The target is otoconin-22, a phospholipase A2 homolog from Xenopus laevis.

Target sequence: TPAQFDEMIKVTTIIYGLANFSDYGCHCGLNNQGMPVDDIDWCCHSQDCCYNKAEMSGCNPVTQTYRFYVEEQKKVECMKASNRCEKMICECDEKAANCFRKELEDYNIYFRNFSSLGACRGPRPFC

Starting minibinder sequence: MSENEGLLFAFFRVAVFDYQRAGGAKKLSLDTKARLFEEFLRRYGLDPDEEYEKVKSDPDHLDRFREAVFELVAEYVRRERQ

Co-folded model of the target and the binder:
Amino acid sequence: TPAQFDEMIKVTTIIYGLANFSDYGCHCGLNNQGMPVDDIDWCCHSQDCCYNKAEMSGCNPVTQTYRFYVEEQKKVECMKASNRCEKMICECDEKAANCFRKELEDYNIYFRNFSSLGACRGPRPFC
Amino acid sequence: MSENEGLLFAFFRVAVFDYQRAGGAKKLSLDTKARLFEEFLRRYGLDPDEEYEKVKSDPDHLDRFREAVFELVAEYVRRERQ
């Protein structure tokens, strides 16, 4: 769920949490239109695709909880879950959190609420 | 910088990003993008507040804005290769 994803982001990025990405660019949070505006936004587009795949498999990323643990160097590891959905969702979130950490230097405060400006243009990339 | 200038810079950065993704340049640092943005404003004699309003409200103007950014970045890339 978003609660676990928030924890995961805080672990991998240290100074950021879900609030920093909940309405960012054109694909982060509930946003889902136009071309991604930076590499962070591409992280979000990829997570959207990952969630869609999980949803097509009968999973619900919004409501289904999972557990993860933190290894040395702030590396997250998804628990060996008893069901497929927990594993799929956790891996979607892990990839996104690692993607954010990798691209963190590119974070742009002016991309907060960018979609509400009507600025998300062009074709939405396929998964 | 003012809020409108920051937002105009955000549109500038989107255009730079699009140019980079199309294979036109390697990823530019934030400092380089800021310097190119200042050059862009100077070259075209732009007031950031006025330009932002045009970019925000007129899709054809946004297209021309993006093309001008592409040209500036292409010129920068050529200079750096020499």

All structures and binding effects described here are computed, not measured.

## Trial 1: Val14Ala

Predicted binding after Val14Ala is far worse than that of the parent, the starting design. In the binder's first helix, Val14 rests against target Val37 and Phe111. Alanine keeps both partners, but with two fewer carbons it probably fills this hydrophobic patch poorly.

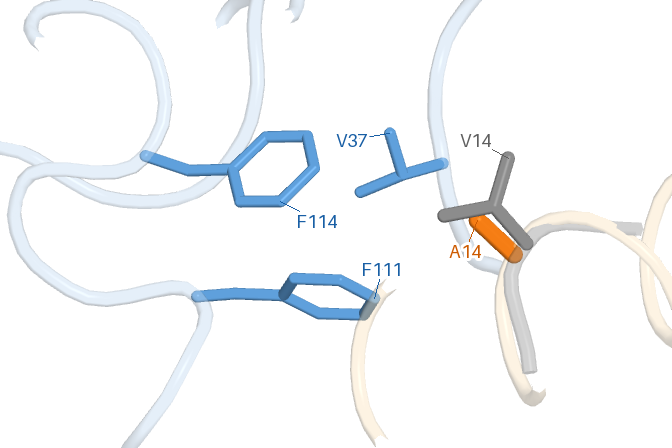
Val14Ala beside target Val37, Phe111 and Phe114, with the old side chain gray, the new one orange and target residues blue. In every panel, a dashed line is a polar contact in that particular model; the text counts only contacts that most of the models share.

## Trial 2: Gly6Leu

Gly6Leu is a probable impairment of predicted binding. Gly6, in the first helix, only grazes target Tyr110, whereas leucine lies against it. The added contact does not explain the loss.

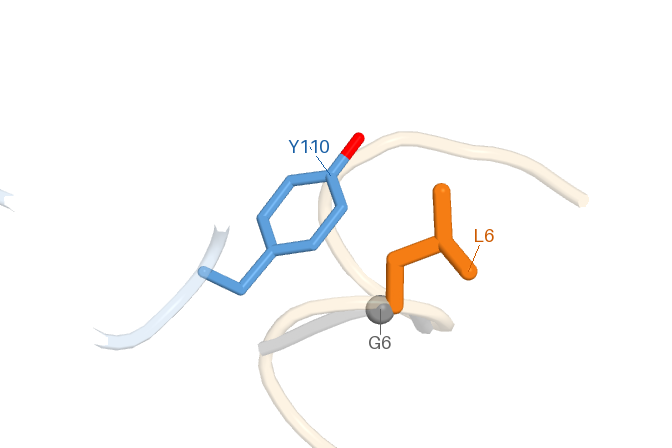
Gly6Leu beside target Tyr110.

## Trial 3: Arg21Glu

In the model, the Arg21Glu variant seems to bind far less strongly than the parent. Arg21, in the first helix, forms a salt bridge with target Asp39 and leans on Trp42. The variant cannot be placed reliably, plausibly because an acid facing Asp39 turns attraction into repulsion.

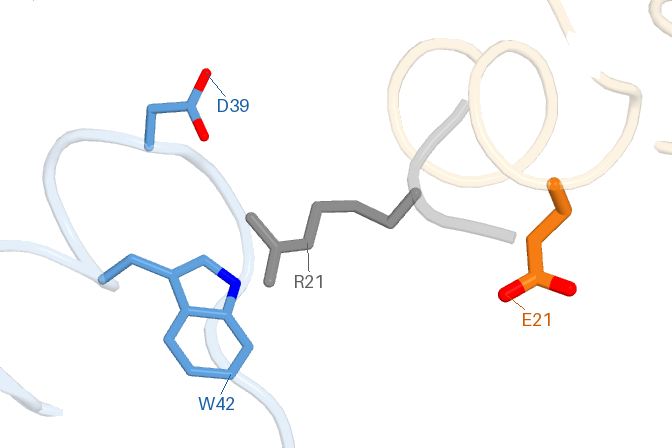
Arg21Glu, laid onto the parent's pose, beside target Asp39 and Trp42.

## Trial 4: Ser2Thr/Leu30Gln

The computed verdict on Ser2Thr/Leu30Gln is improved binding. Binder position 2, in a loop, brushes target Tyr110 with either side chain. In the second helix, Leu30 has no lasting partner, but glutamine hydrogen-bonds to target Asp106 and the backbone of Glu105. An amide suits this acidic stretch, though neither swap is tested alone. The variant becomes the parent.

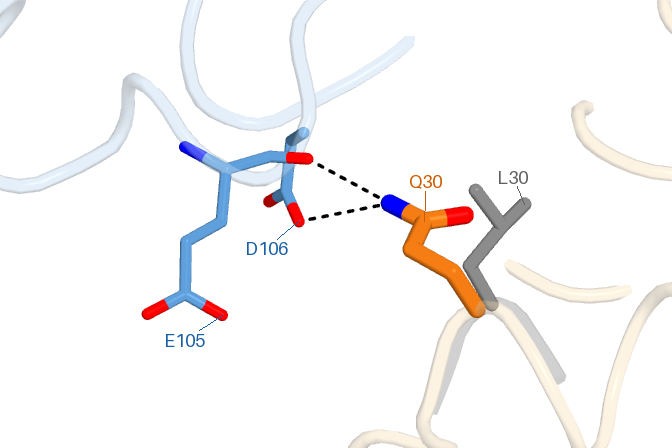
Leu30Gln beside target Glu105 and Asp106.

## Trial 5: Arg13Gln

With Arg13Gln, the binder's predicted hold on the target is looser. Arg13, in the first helix, lies along target Asn108, and glutamine hydrogen-bonds to that residue instead. The new bond apparently does not make up for the lost packing, perhaps because polar groups must give up water to pair.

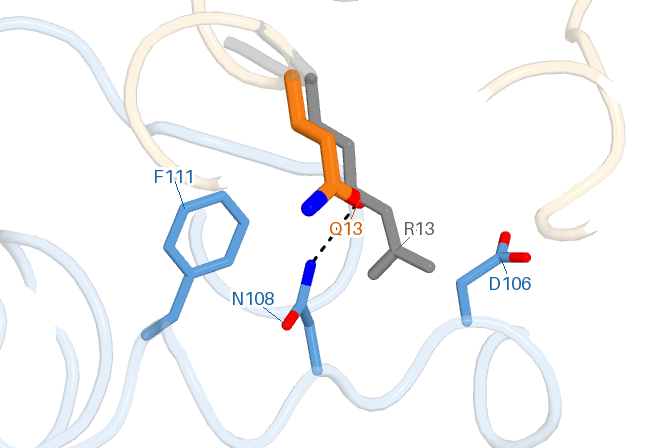
Arg13Gln beside target Asp106, Asn108 and Phe111.

## Trial 6: Gly6Tyr/Val14Ile

Modelled binding after Gly6Tyr/Val14Ile is far worse than the parent's. Both swaps add bulk to the first helix, where Gly6 skims target Tyr110 and Val14 meets target Val37 and Phe111. No dependable complex emerges. Crowding is a possible cause, but it cannot be assigned to either swap.

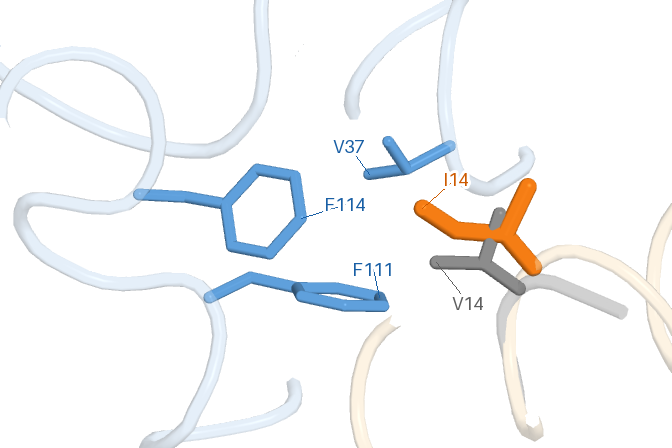
Val14Ile beside target Val37, Phe111 and Phe114.

## Trial 7: Val14Ser

For Val14Ser, the prediction is a probable impairment, and a large one. The variant has no trustworthy docked position. Serine is smaller than valine and polar, so it is presumably a poor partner for the nonpolar side chains of target Val37 and Phe111.

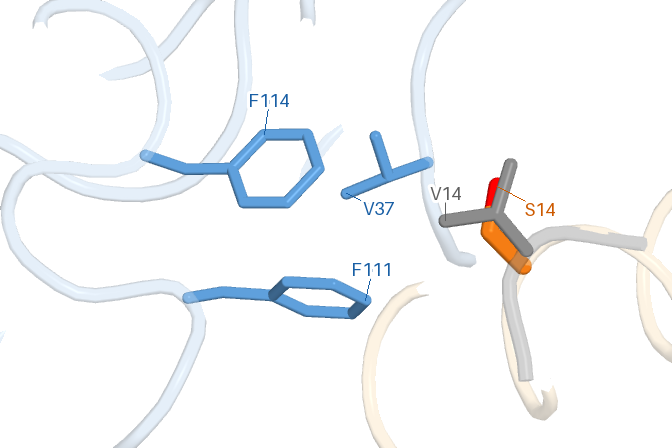
Val14Ser beside target Val37, Phe111 and Phe114.

## Trial 8: Arg13Leu

The Arg13Leu variant seems, by prediction, to bind about as strongly as the parent. Leucine keeps the contact with target Asn108 and adds Phe111. Elsewhere, binder Met1 and Phe9 gain target Tyr110, binder Leu7 trades Tyr110 for Leu117, and binder Phe11 loses target Phe114. These changes may cancel out, and a positive charge at position 13 appears dispensable here. The parent is kept.

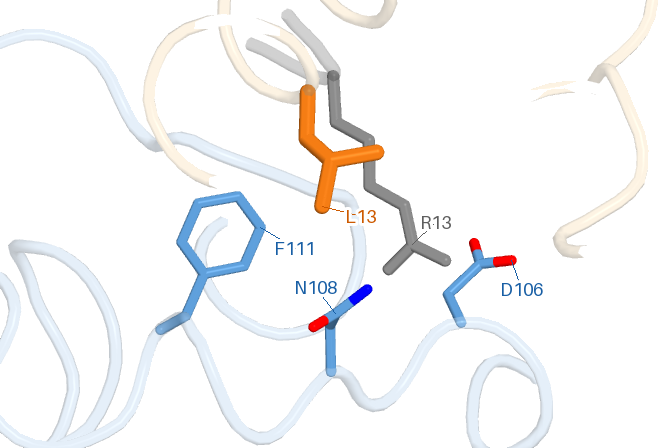
Arg13Leu beside target Asp106, Asn108 and Phe111.

## Trial 9: Phe17Tyr/Lys27Met

The verdict on Phe17Tyr/Lys27Met is greatly reduced predicted binding. In the parent's first helix, Phe17 sits against target Val37, Asp38, Asp39 and Trp42, while the binder's loop residue Lys27 forms salt bridges with target Asp39, Glu103 and Asp106. The variant's placement is uncertain. Neutral methionine cannot form those bridges, but this trial alone does not separate the swaps.

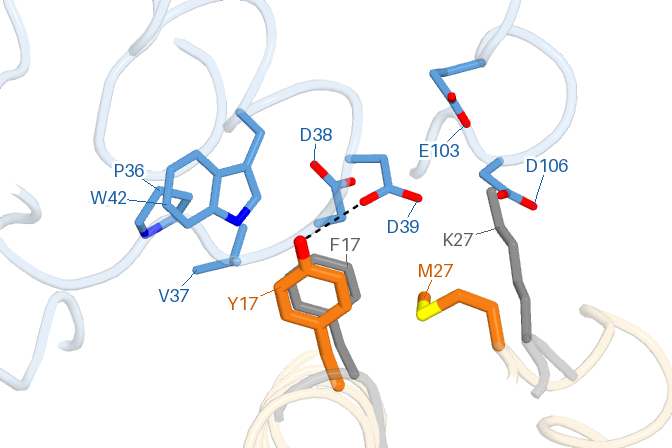
Phe17Tyr/Lys27Met beside target Val37, Asp39, Trp42, Glu103 and Asp106.

## Trial 10: Phe17His

Phe17His leaves the binder with a far looser modelled hold. Histidine stays against target Val37 and Asp38 and hydrogen-bonds to Asp39, but the packing with Asp39 and Trp42 is gone. The smaller, more polar ring probably covers too little of this surface.

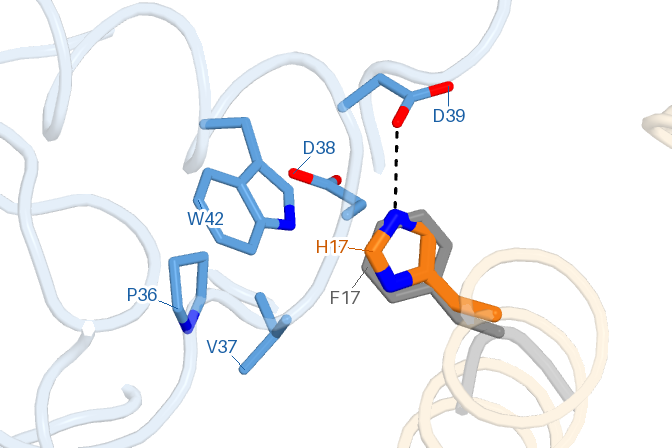
Phe17His beside target Val37, Asp38, Asp39 and Trp42.

## Trial 11: Phe17Tyr

Expected binding after Phe17Tyr is on par with that of the parent. Tyrosine preserves all of phenylalanine's packing and adds hydrogen bonds to target Asp39, Trp42 and the backbone of Asp38. These may only repay the cost of taking the hydroxyl out of water. The swap is not kept, but its neutrality implicates Lys27Met, alone or in combination, in trial 9.

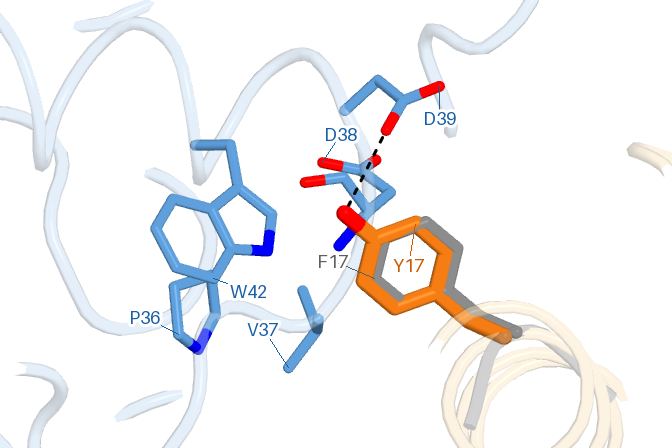
Phe17Tyr beside target Val37, Asp38, Asp39 and Trp42.

## Trial 12: Asp63Ile/Arg66Trp

Asp63Ile/Arg66Trp is computed to be a probable, severe impairment. In the binder's fourth helix, Asp63 forms a salt bridge with target Arg121, while Arg66 makes no consistent contact. The variant yields no reliable bound arrangement. Losing the charge pair, adding a bulky ring, or both could be responsible.

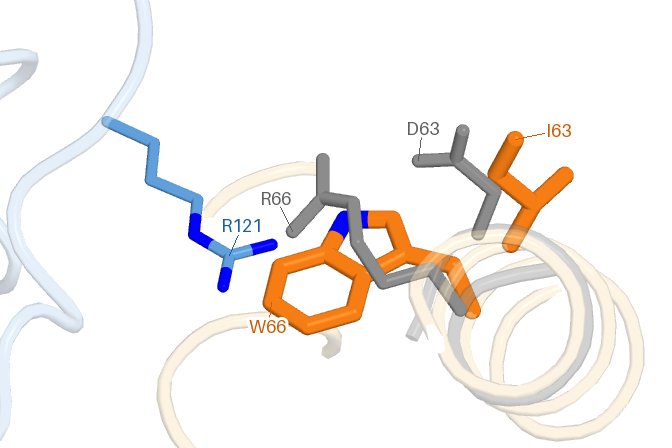
Asp63Ile/Arg66Trp beside target Arg121.

## Trial 13: Arg66His

It seems from the model that the Arg66His variant binds less strongly than the parent. Arginine has no stable partner here, and histidine comes only just within reach of target Arg121. So faint a contact leaves the decline unexplained.

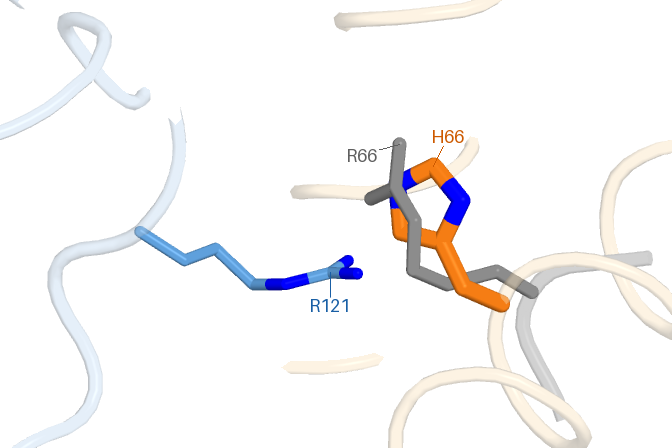
Arg66His beside target Arg121.

## Trial 14: Lys27Trp

The predicted verdict on Lys27Trp is sharply reduced binding. Lysine's flexible, charged side chain reaches target Asp39, Glu103 and Asp106, whereas the tryptophan variant finds no convincing fit. Together with trial 9, this suggests that the acidic cluster needs a positive partner, though bulk may add to the penalty.

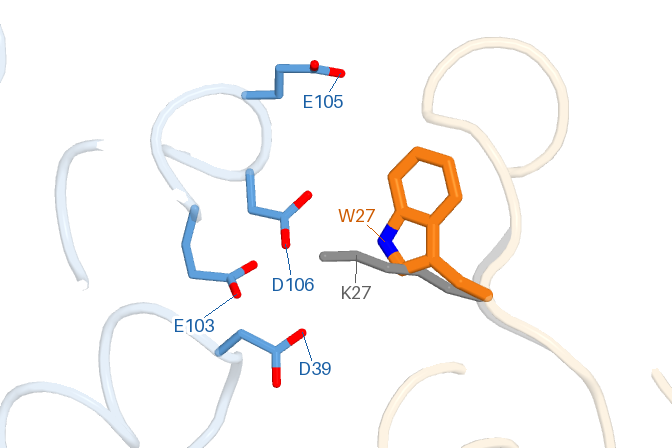
Lys27Trp, laid onto the parent's pose, beside target Asp39, Glu103, Glu105 and Asp106.

## Trial 15: Phe17Leu

After Phe17Leu, the computed hold on the target is much looser. The binder can no longer be positioned with confidence. Leucine is hydrophobic but lacks a broad, flat face, which the target surface from Val37 to Trp42 appears to prefer, given that tyrosine is tolerated and the smaller histidine is not.

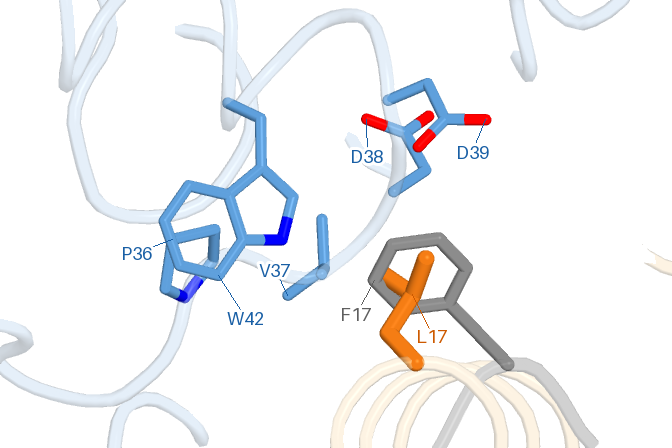
Phe17Leu beside target Val37, Asp38, Asp39 and Trp42.

## Trial 16: Arg13Ile

Binding after Arg13Ile is predicted to be worse than the parent's. Isoleucine reaches target Phe111 but gives up Asn108. Binder Gln30 gains a hydrogen bond to the target's Asp106 backbone, while binder Leu7 and Phe11 lose target Tyr110 and Phe114, respectively. Since leucine is tolerated in the same parent, shape probably matters: isoleucine branches closer to the backbone.

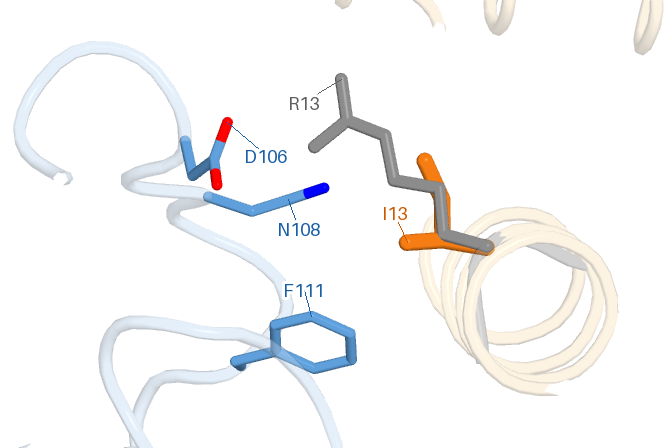
Arg13Ile beside target Asp106, Asn108 and Phe111.

## Trial 17: Phe9Tyr

Phe9Tyr is a probable improvement in modelled binding. Phe9, in the first helix, has no regular partner, and tyrosine only brushes target Asn108. Elsewhere, binder Met1 gains target Tyr110, binder Ala10 gains Tyr110 and Phe114, and binder Leu7 loses Tyr110. The benefit may therefore be indirect, with the helix settling differently against the target's aromatic rings. This variant becomes the parent.

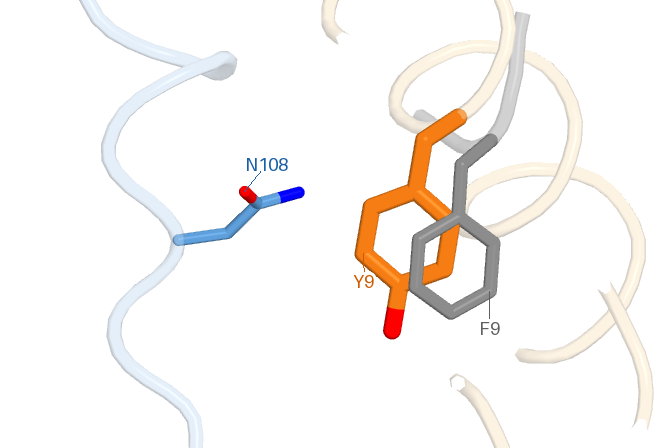
Phe9Tyr beside target Asn108.

## Trial 18: Arg13Leu/Phe70Met

The Arg13Leu/Phe70Met variant seems to bind less strongly than the parent in the prediction. Arg13 now hydrogen-bonds to the target's Asp106 backbone and rests on Asn108 and Phe111; leucine retains only the packing. Position 70, in the binder's fourth helix, has no persistent contact either way.

Binder Tyr9 gains target Tyr110 and binder Arg66 is no longer near the like-charged target Arg121, but binder Lys33 loses a salt bridge with Asp106. Weaker pairing with Asp106 could explain the result, though neither swap is isolated in this parent.

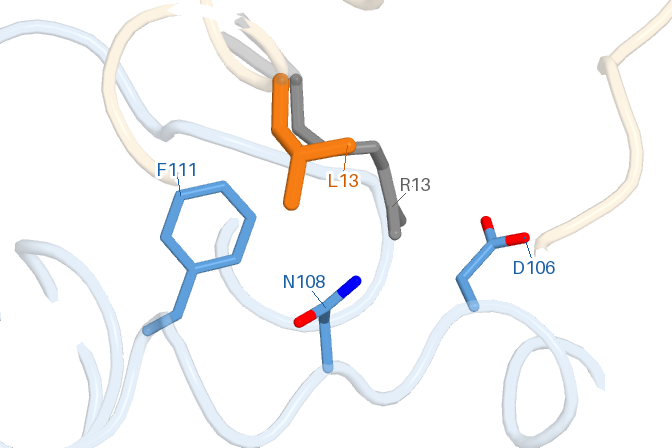
Arg13Leu beside target Asp106, Asn108 and Phe111.

## Trial 19: Val14Ala

The computed verdict on Val14Ala in the current parent is reduced binding. Valine here touches target Val37, Phe111 and Phe114, and alanine loses Phe114. The penalty is milder than in trial 1, but again suggests an underfilled patch.

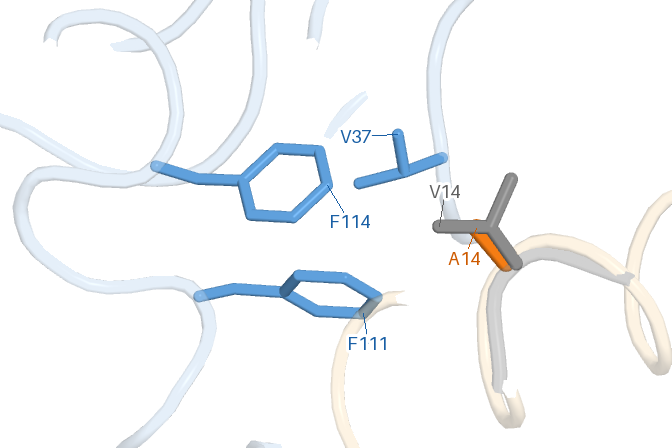
Val14Ala beside target Val37, Phe111 and Phe114.

## What the target favors

The best design is that of trial 17, carrying Ser2Thr/Phe9Tyr/Leu30Gln. It is predicted to bind far better than the starting design, with a confidently modelled interface.

Final sequence: MTENEGLLYAFFRVAVFDYQRAGGAKKLSQDTKARLFEEFLRRYGLDPDEEYEKVKSDPDHLDRFREAVFELVAEYVRRERQ

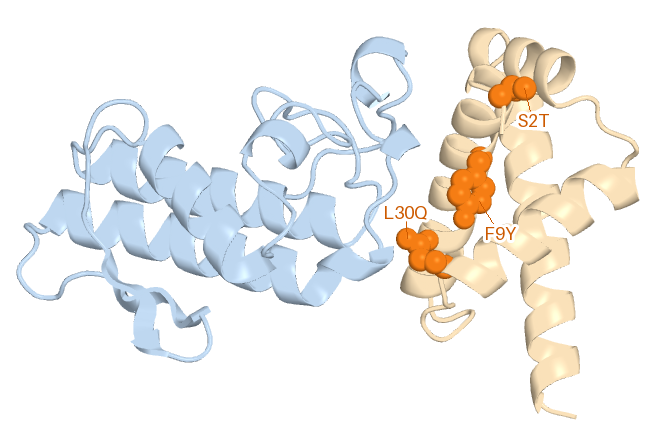
The final complex, with the target pale blue, the binder pale orange and the side chains changed by Ser2Thr/Phe9Tyr/Leu30Gln as orange spheres.

The predictions favor a closely fitted hydrophobic face on the binder's first helix. Ala10 lies against target Tyr110, Phe111 and Phe114. Binder position 14 does best with valine, facing target Val37, Phe111 and Phe114, and position 17 calls for phenylalanine or tyrosine beside target Trp42.

Around that face, they favor positive charges and hydrogen-bond donors opposite the target's acids: binder Arg21 at Asp39, Lys27 among Asp39, Glu103 and Asp106, and Gln30 and Lys33 near Asp106. Binder Asp63 supplies the reverse pairing with target Arg121. Tyrosine is preferred to phenylalanine at binder position 9, and nothing tried surpasses arginine at 13.

The predictions argue against shrinking the binder's Val14, placing histidine or leucine at 17, adding bulk at Gly6, or removing the positive charge at 21 or 27. Extra hydrogen bonds do not by themselves improve predicted binding, and at positions 13 and 17 the variants that trade packing for them fare worse.